Mutational analysis of a nanobody designed against a Streptomyces DUF5133 protein

The target is a DUF5133 domain-containing protein from Streptomyces, and the sequence used here may represent a single domain of it. The site considered is a surface formed by helices and neighbouring loops.

Target sequence: MLMAHPSVLRELIDRYETLRRLCASAGGVHERRRMDDVTYTLCVTTGTREIEAALRAAQRQLTGTLPEGGGPALRV

Starting nanobody (VHH) sequence: EVQLVESGGGLVQPGGSLRLSCAASGFTISSTAMSWVRQAPGKGLEWIGRIFTDGSTDYNPSLKSLVTISRDNSKNTLYLQMNSLRAEDTATYYCATFLPNPDTGRKRVYWGQGTTVTVSS

Here is the predicted structure of the unmutated complex.
Amino acid sequence: MLMAHPSVLRELIDRYETLRRLCASAGGVHERRRMDDVTYTLCVTTGTREIEAALRAAQRQLTGTLPEGGGPALRV
Amino acid sequence: EVQLVESGGGLVQPGGSLRLSCAASGFTISSTAMSWVRQAPGKGLEWIGRIFTDGSTDYNPSLKSLVTISRDNSKNTLYLQMNSLRAEDTATYYCATFLPNPDTGRKRVYWGQGTTVTVSS
């Protein structure tokens, strides 16, 4: 059973983006810790070492539900 | 330098129990959250759970009744107790932690090499 169900991955990405924006504008110690927690969770769920790699892996897994290469299916 | 070494894997019969160890060096395990993750052959990673700095734990709901994470701070070692093992629990088990990369100062995940558990009659 894959740990990274698409709905869980989507929720984690959304939470990361929300916290990133909060930390950039006025985030305190509490927001920074929540940011670290979600970053860590994304990394361990995707088997990666850093947030940039984790986001790419999560997005790749989410888009893996689209039709294979160049087909007539909806893109992007 | 941060290093994590898992041990305690091996062959176990269905219904059996096993305790895995993760010996940490280069940091104090009580200073950071620690996680267990597994990967069955041909499958993706499955998060098992984590222990926070205050000793509280959080588990994958699918595994909560089967696993217990603990640590021994005096030995700088993290443990995973597994019970009622089934063939589906056959996997490589990894411990992981999130700490600053000394080269960049940014936090990254450090992974152990893994220890393999095979559940088979």
């Amino acid at each position: 059973m894959l740990m990274a169900h698409p709905s869980v991955l989507r929720e984690l990405i959304d939470r990361y983006e929300t916290l990133r924006r909060l930390c950039a504008s006025a985030g305190g110690v509490h927001e920074r810790r929540r940011m670290d927690d979600v970053t860590y969770t994304l990394c361990v769920t995707t088997g990666t070492r850093e947030i940039e790699a984790a986001l790419r892996a999560a997005q790749r897994q989410l888009t893996g539900t689209l039709p294979e290469g160049g087909g007539p299916a909806l893109r992007v | 330098e941060v290093q994590l070494v898992e041990s305690g894997g091996g062959l176990v019969q269905p219904g059996g129990s096993l305790r895995l160890s993760c010996a940490a060096s280069g940091f104090t395990i009580s200073s950071t959250a620690m996680s267990w993750v597994r990967q069955a052959p041909g499958k993706g990673l499955e998060w098992i759970g984590r222990i926070f700095t205050d000793g509280s734990t959080d588990y994958n709901p699918s595994l909560k009744s089967l696993v217990t994470i603990s640590r021994d701070n005096s030995k700088n070692t993290l443990y995973l107790q597994m019970n009622s093992l089934r063939a589906e629990d056959t996997a490589t088990y990894y411990c992981a932690t999130f700490l600053p990369n000394p080269d960049t100062g940014r936090k990254r995940v450090y992974w152990g090499q893994g220890t393999t558990v095979t559940v088979s009659s």

Residues are numbered sequentially along each chain rather than by an antibody convention. All structures and effects on binding are computed predictions, plausible but not measured. Each variant is compared with the parent sequence, meaning the best design up to that point.

Applied to the starting binder, Ala96Leu and Lys107Leu are predicted to be detrimental to binding. Both make CDR3 more hydrophobic, and the second removes a positive charge. Neither design can be placed reliably on the target, so no contact explains the decline, and the starting sequence is retained.

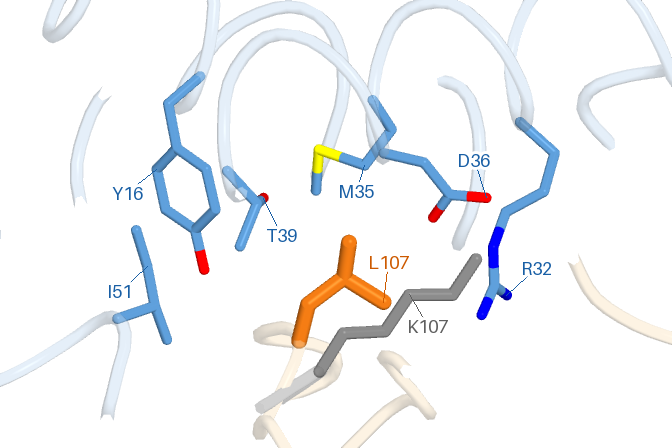
Lys107Leu, with the old binder laid onto the new pose, showing the old side chain in gray, the new one in orange and target residues including Arg32, Asp36 and Thr39 in blue. These views use one predicted model apiece and draw its polar contacts as dashes; some don't hold up in repeat predictions, and the text doesn't count them.

Binding with Arg106Lys and Arg108Pro is predicted to worsen. The first keeps a positive charge in CDR3, while the second removes one and restricts the loop backbone. The binding mode remains uncertain, and both are discarded.

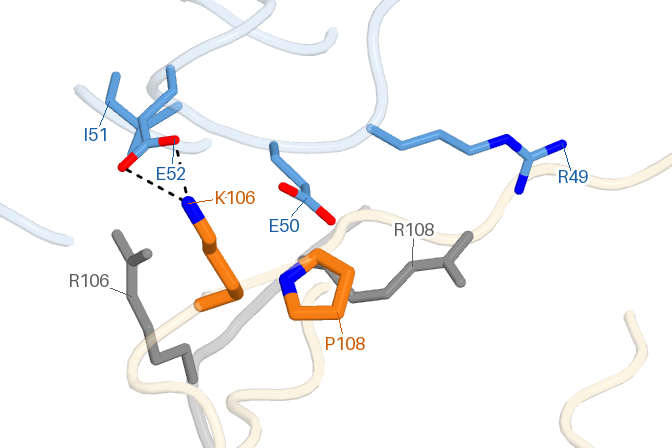
Arg108Pro and Arg106Lys with target residues Arg49, Glu50, Ile51 and Glu52.

The modelled grip of the Phe98Val and Val109Leu variant on the target loosens. CDR3 loses an aromatic ring at one position and gains aliphatic bulk at another, but there is no dependable complex in which to interpret this. The parent sequence stands.

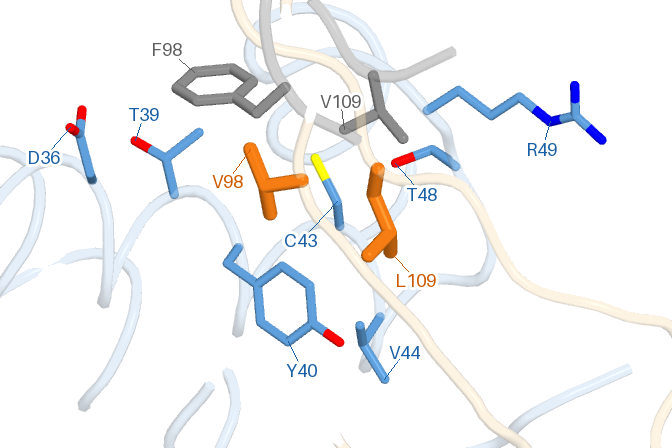
Val109Leu and Phe98Val with target residues including Asp36, Tyr40, Val44 and Arg49.

Together, Arg50Tyr in CDR2 and Val109Ile in CDR3 are predicted to impair binding. They replace a charge with an aromatic ring and enlarge a branched side chain. The nanobody again finds no well-defined position, leaving the cause open, and neither is kept.

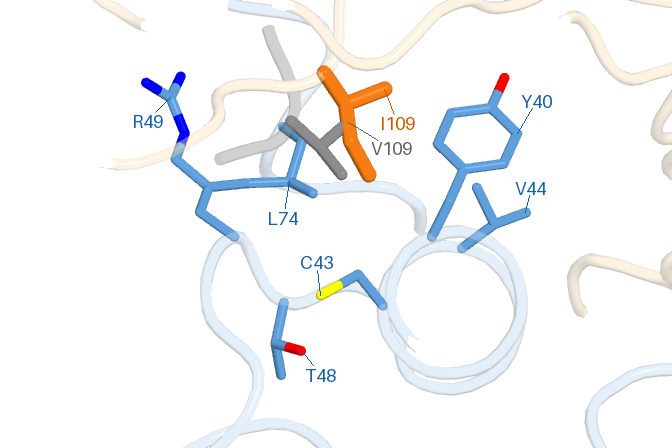
Val109Ile with target residues including Tyr40, Cys43, Val44 and Arg49.

Binding with Met34Ser in CDR1 and Leu99Gly in CDR3 is predicted to improve. A credible complex now emerges, although Ser34 only grazes target Tyr40 and Gly99 makes no persistent contact. Both mutations remove hydrophobic bulk, and glycine permits more backbone conformations, so the benefit may lie in how the loops settle. The pair enters the parent sequence.

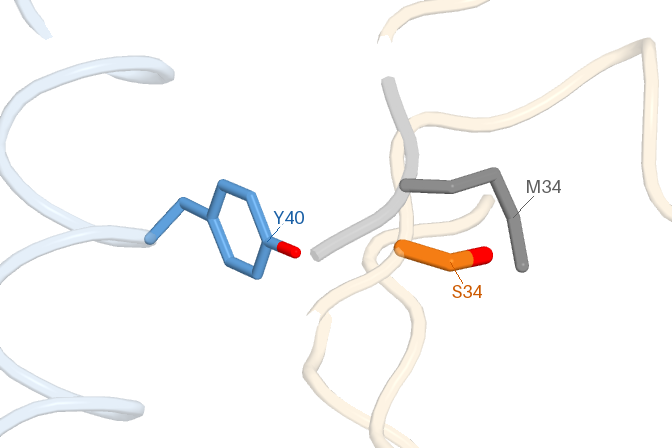
Met34Ser with target residue Tyr40.

The predicted grip of the Ala33Arg, Phe98Trp and Arg108Ile variant tightens. In CDR1, Ala33 lies against target Tyr40 and forms a backbone hydrogen bond to it. Arg33 gives up that bond but keeps the packing and reaches target Asp37, whose carboxylate forms a salt bridge with its guanidinium group. In CDR3, Trp98 covers target Asp36, Thr39 and Tyr40 as phenylalanine does, but with a larger ring system. Ile108 rests against target Arg49 and Glu50, without the like-charge approach of Arg108 to Arg49, and binder Val109 gains contact with target Val44. The salt bridge is an attractive explanation, though no mutation is tested alone. All three are carried forward.

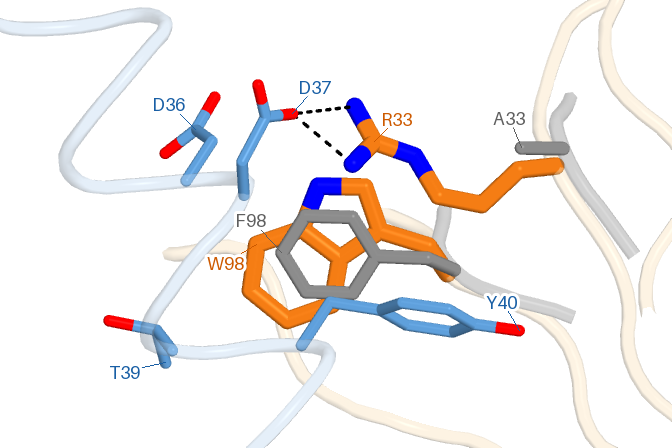
Phe98Trp and Ala33Arg with target residues Asp36, Asp37, Thr39 and Tyr40.

In this background, Arg33Ile and Tyr110Asn are predicted to be highly detrimental, and the complex is no longer well defined. Isoleucine cannot supply the charge that pairs with target Asp37. Tyr110 in CDR3 only brushes target Arg49 in the parent sequence, but it could support the loop, so either mutation may contribute. Both are rejected.

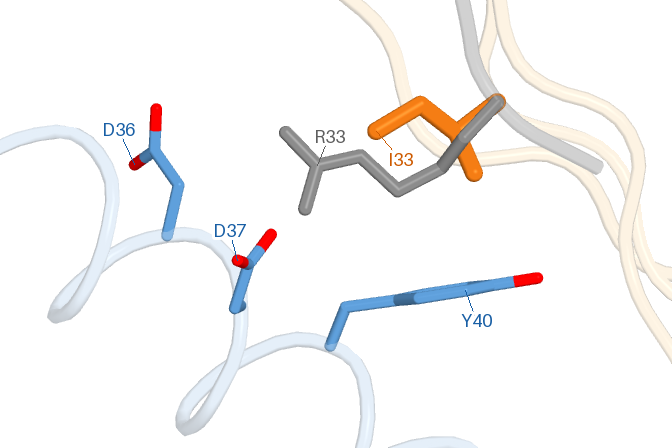
Arg33Ile with target residues Asp36, Asp37 and Tyr40.

Computed binding with Arg33Ile and Ile108Gly worsens sharply, again without a reliable placement. Glycine removes the side chain that meets target Arg49 and Glu50. The recurrence of Arg33Ile points to loss of the salt bridge with target Asp37 as a shared cause, without proving it. The parent sequence is unchanged.

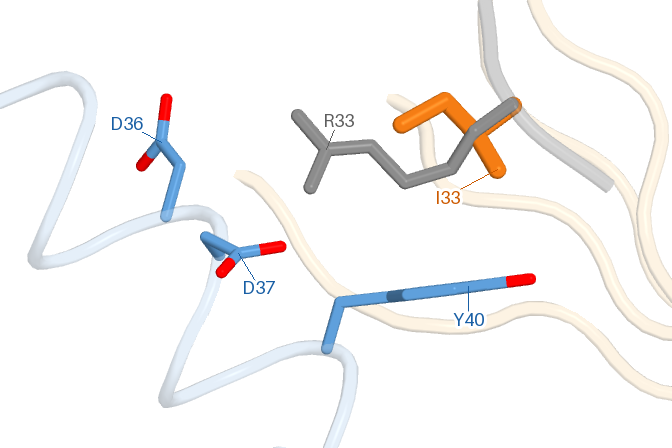
Arg33Ile in this variant, with target residues Asp36, Asp37 and Tyr40.

With Asn101Asp and Ile108Arg in CDR3, the grip on the target is expected to tighten. Position 101 has no lasting target contact in either form, and the restored Arg108 packs against target Arg49 despite their like charges, losing contact with target Glu50. Further away, framework Leu45 now meets target Pro72, and framework Tyr94 meets target Gly71 and Pro72. The contacts at the mutated positions do not explain the gain, which may reflect this broader footprint. Both mutations are adopted.

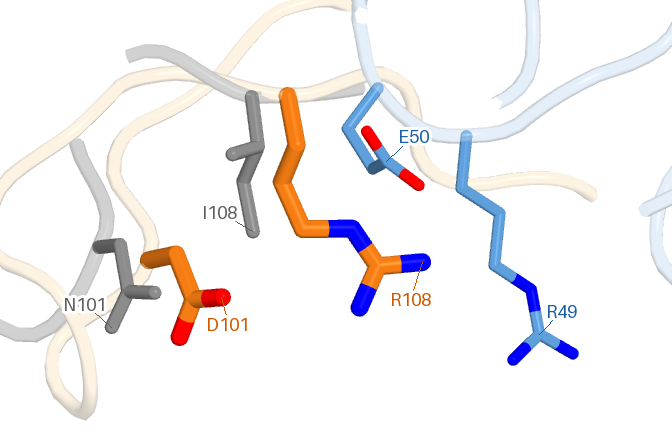
Ile108Arg and Asn101Asp with target residues Arg49 and Glu50.

Introducing Ser35Asp, Thr97Lys and Arg106Tyr is predicted to harm binding severely. Asp35 in CDR1 preserves the hydrogen bonding of serine to target Tyr40 and adds packing against Tyr40 and Val44, while position 97 in CDR3 remains marginal to the interface. Tyr106, however, loses the salt bridge that Arg106 makes with target Glu52. Other contacts rearrange: binder Leu45, for example, gains a backbone hydrogen bond with target Met3 but leaves Pro72. The lost ion pair, or the cost of placing new charges near a hydrophobic patch, may outweigh the added packing. None is retained.

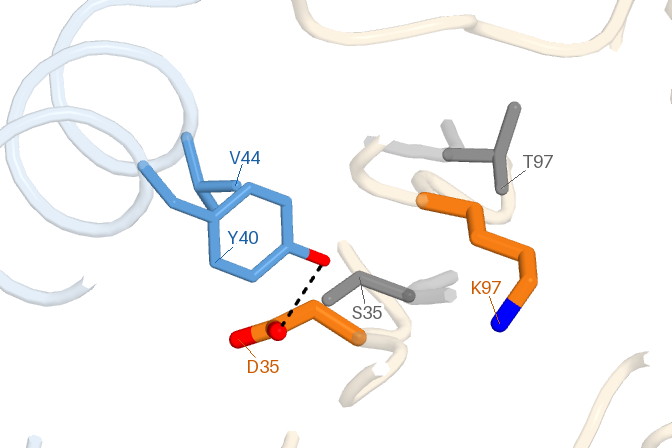
Ser35Asp and Thr97Lys with target residues Tyr40 and Val44.

Binding with Trp98Phe and Arg108Gly is predicted to worsen greatly. Phe98 still meets target Asp36 and Tyr40 but no longer Thr39, and Gly108 scarcely reaches target Arg49. Binder Glu46 also loses contact with target Met1. Relief of charge repulsion apparently does not compensate for thinner packing or a more flexible loop, and the variant is set aside.

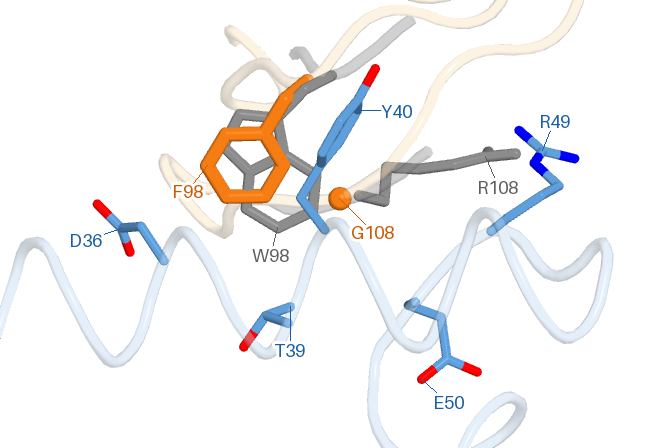
Trp98Phe and Arg108Gly with target residues Asp36, Thr39, Tyr40, Arg49 and Glu50.

The modelled grip of the variant carrying Phe52Glu and Thr53Ser in CDR2 tightens. Neither binder position engages the target consistently, before or after mutation. Elsewhere, binder Leu45 gains a backbone hydrogen bond with target Met3 and binder Arg50 settles against target Tyr40, while binder Glu46 leaves target Met1. The effect is presumably indirect, perhaps a small adjustment in how the nanobody sits. This variant becomes the parent sequence.

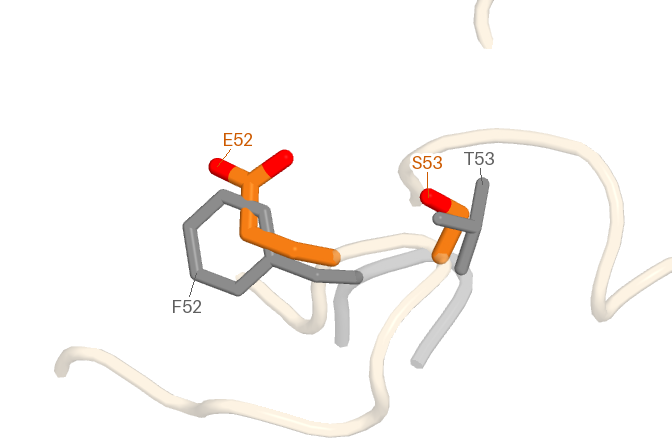
Phe52Glu and Thr53Ser, with no target residue near enough to be drawn.

Applied to this binder, Arg33Leu and Arg106Tyr are predicted to be strongly detrimental. Leu33 retains packing against target Tyr40 but cannot pair with Asp37, and Tyr106 again forfeits the salt bridge to target Glu52. The newly acquired contacts of binder Leu45 and Arg50 disappear, as does that of binder Tyr94 with target Gly71. Uncharged bulk seems a poor substitute for arginine opposite these acidic residues, although the two losses cannot be separated. Both arginines stay.

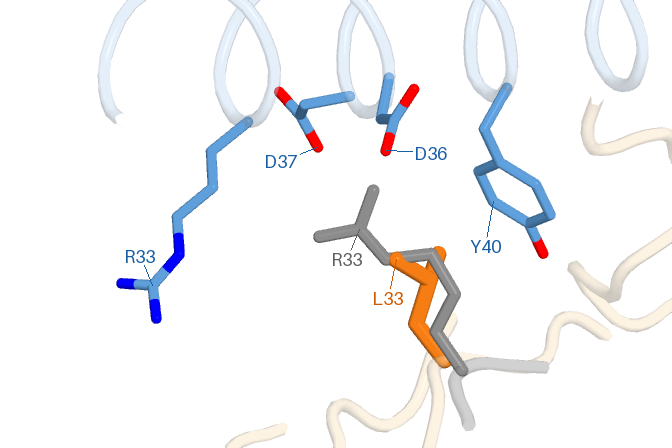
Binder mutation Arg33Leu with the target's own Arg33, Asp36, Asp37 and Tyr40.

Predicted binding with Arg33Tyr and Ala96Phe deteriorates markedly, and no reliable complex remains. Tyrosine removes the charge facing target Asp37, while phenylalanine introduces a large ring where alanine only just reaches target Tyr40. Lost attraction and crowding are both possible causes, and the pair is discarded.

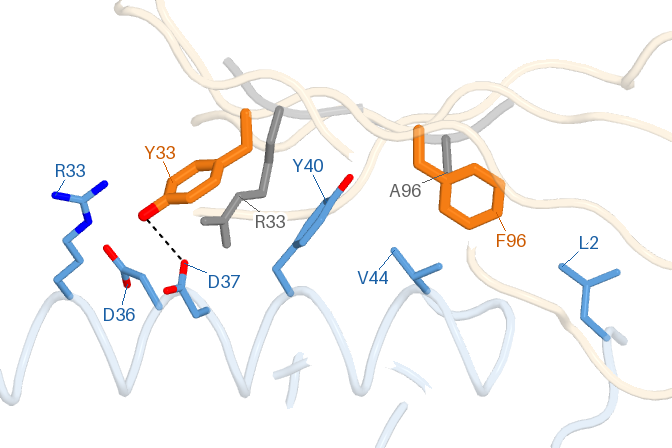
Arg33Tyr and Ala96Phe with target residues including Asp36, Asp37, Tyr40 and Val44.

The grip of the Ser34Met, Ser53Thr and Gly99Leu variant is predicted to loosen considerably. All three restore starting residues, with little local change: position 34 still skims target Tyr40, and the others make no stable contact. Binder Trp98 gains a hydrogen bond to target Asp36, but binder Leu45 loses its bond to target Met3 and binder Arg50 leaves target Tyr40. This is consistent with small residues at 34 and 99 helping indirectly, although position 53 may also matter. The reversions are not kept.

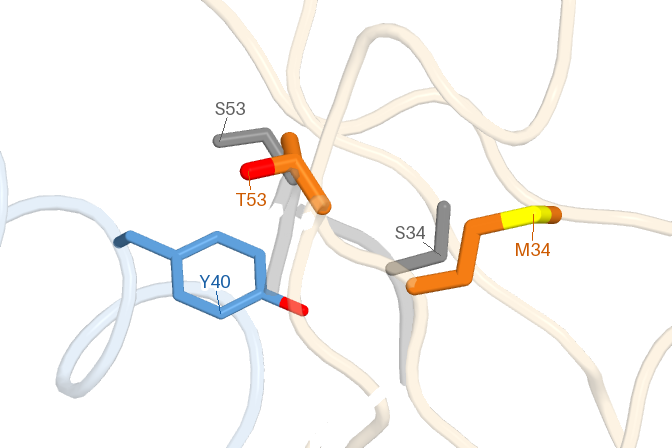
Ser34Met and Ser53Thr with target residue Tyr40.

In combination, Ser34Met and Trp98Leu are predicted to weaken binding substantially. Met34, like serine, makes only glancing contact with target Tyr40. Leu98 keeps that tyrosine as a partner but loses target Asp36 and Thr39, suggesting that it is too small to span the surface covered by tryptophan. Binder Leu45 also loses its bond to target Met3 and its packing with Pro72, and binder Arg50 again leaves target Tyr40. Met34, common to this variant and the preceding one, may share responsibility. The parent sequence is retained.

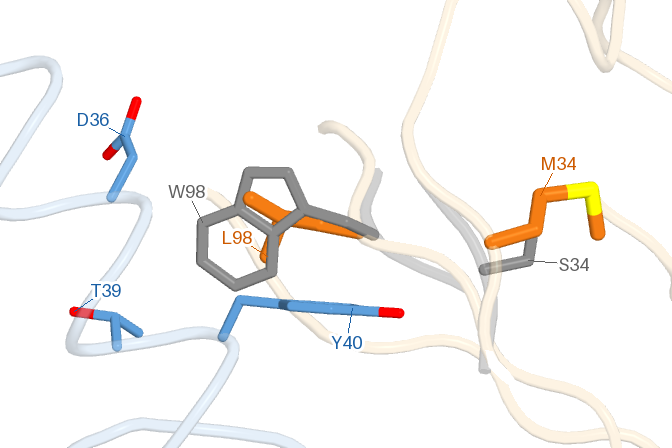
Trp98Leu and Ser34Met with target residues Asp36, Thr39 and Tyr40.

The best design overall carries Ala33Arg, Met34Ser, Phe52Glu, Thr53Ser, Phe98Trp, Leu99Gly and Asn101Asp. It is predicted to bind far better than the starting nanobody, through a confidently modelled interface.

Final sequence: EVQLVESGGGLVQPGGSLRLSCAASGFTISSTRSSWVRQAPGKGLEWIGRIESDGSTDYNPSLKSLVTISRDNSKNTLYLQMNSLRAEDTATYYCATWGPDPDTGRKRVYWGQGTTVTVSS

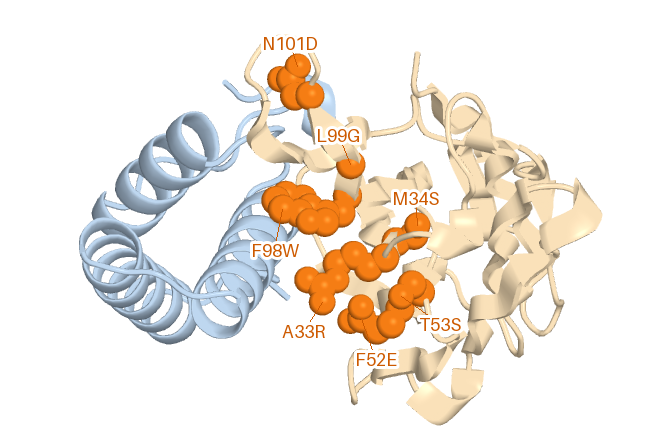
The whole final complex, with the target in pale blue, the binder in pale orange and side chains that differ from the start as orange spheres.

Taken together, the predictions favor a binder that surrounds target Tyr40 and offers positive charges to the acidic residues of the site. On the binder, this means Arg33 opposite target Asp37, Arg106 opposite target Glu52 and Lys107 opposite target Asp36. Position 98 appears to need a broad aromatic side chain, preferably tryptophan, across target Asp36, Thr39 and Tyr40, while the small, polar binder Ser35 hydrogen bonds to that tyrosine and binder Arg50 lies against it. Binder Val109 supplies compact hydrophobic packing against target Tyr40, Cys43 and Val44, with a backbone hydrogen bond to Arg49, beside which binder Arg108 is tolerated despite its charge. The hydrophobic framework residues Leu45, Tyr94 and Trp111 extend the interface around target Pro72, although mutation does not test their importance.

The predictions also favor small residues at binder positions 34 and 99, and the designs with acidic residues at 52 and 101, probably for indirect reasons. They disfavor replacing Arg33 or Arg106 with uncharged side chains, shrinking Trp98, placing glycine or proline at 108, enlarging Ala96, and adding charges at 35 and 97. Because every variant combines mutations, each of these preferences remains an inference.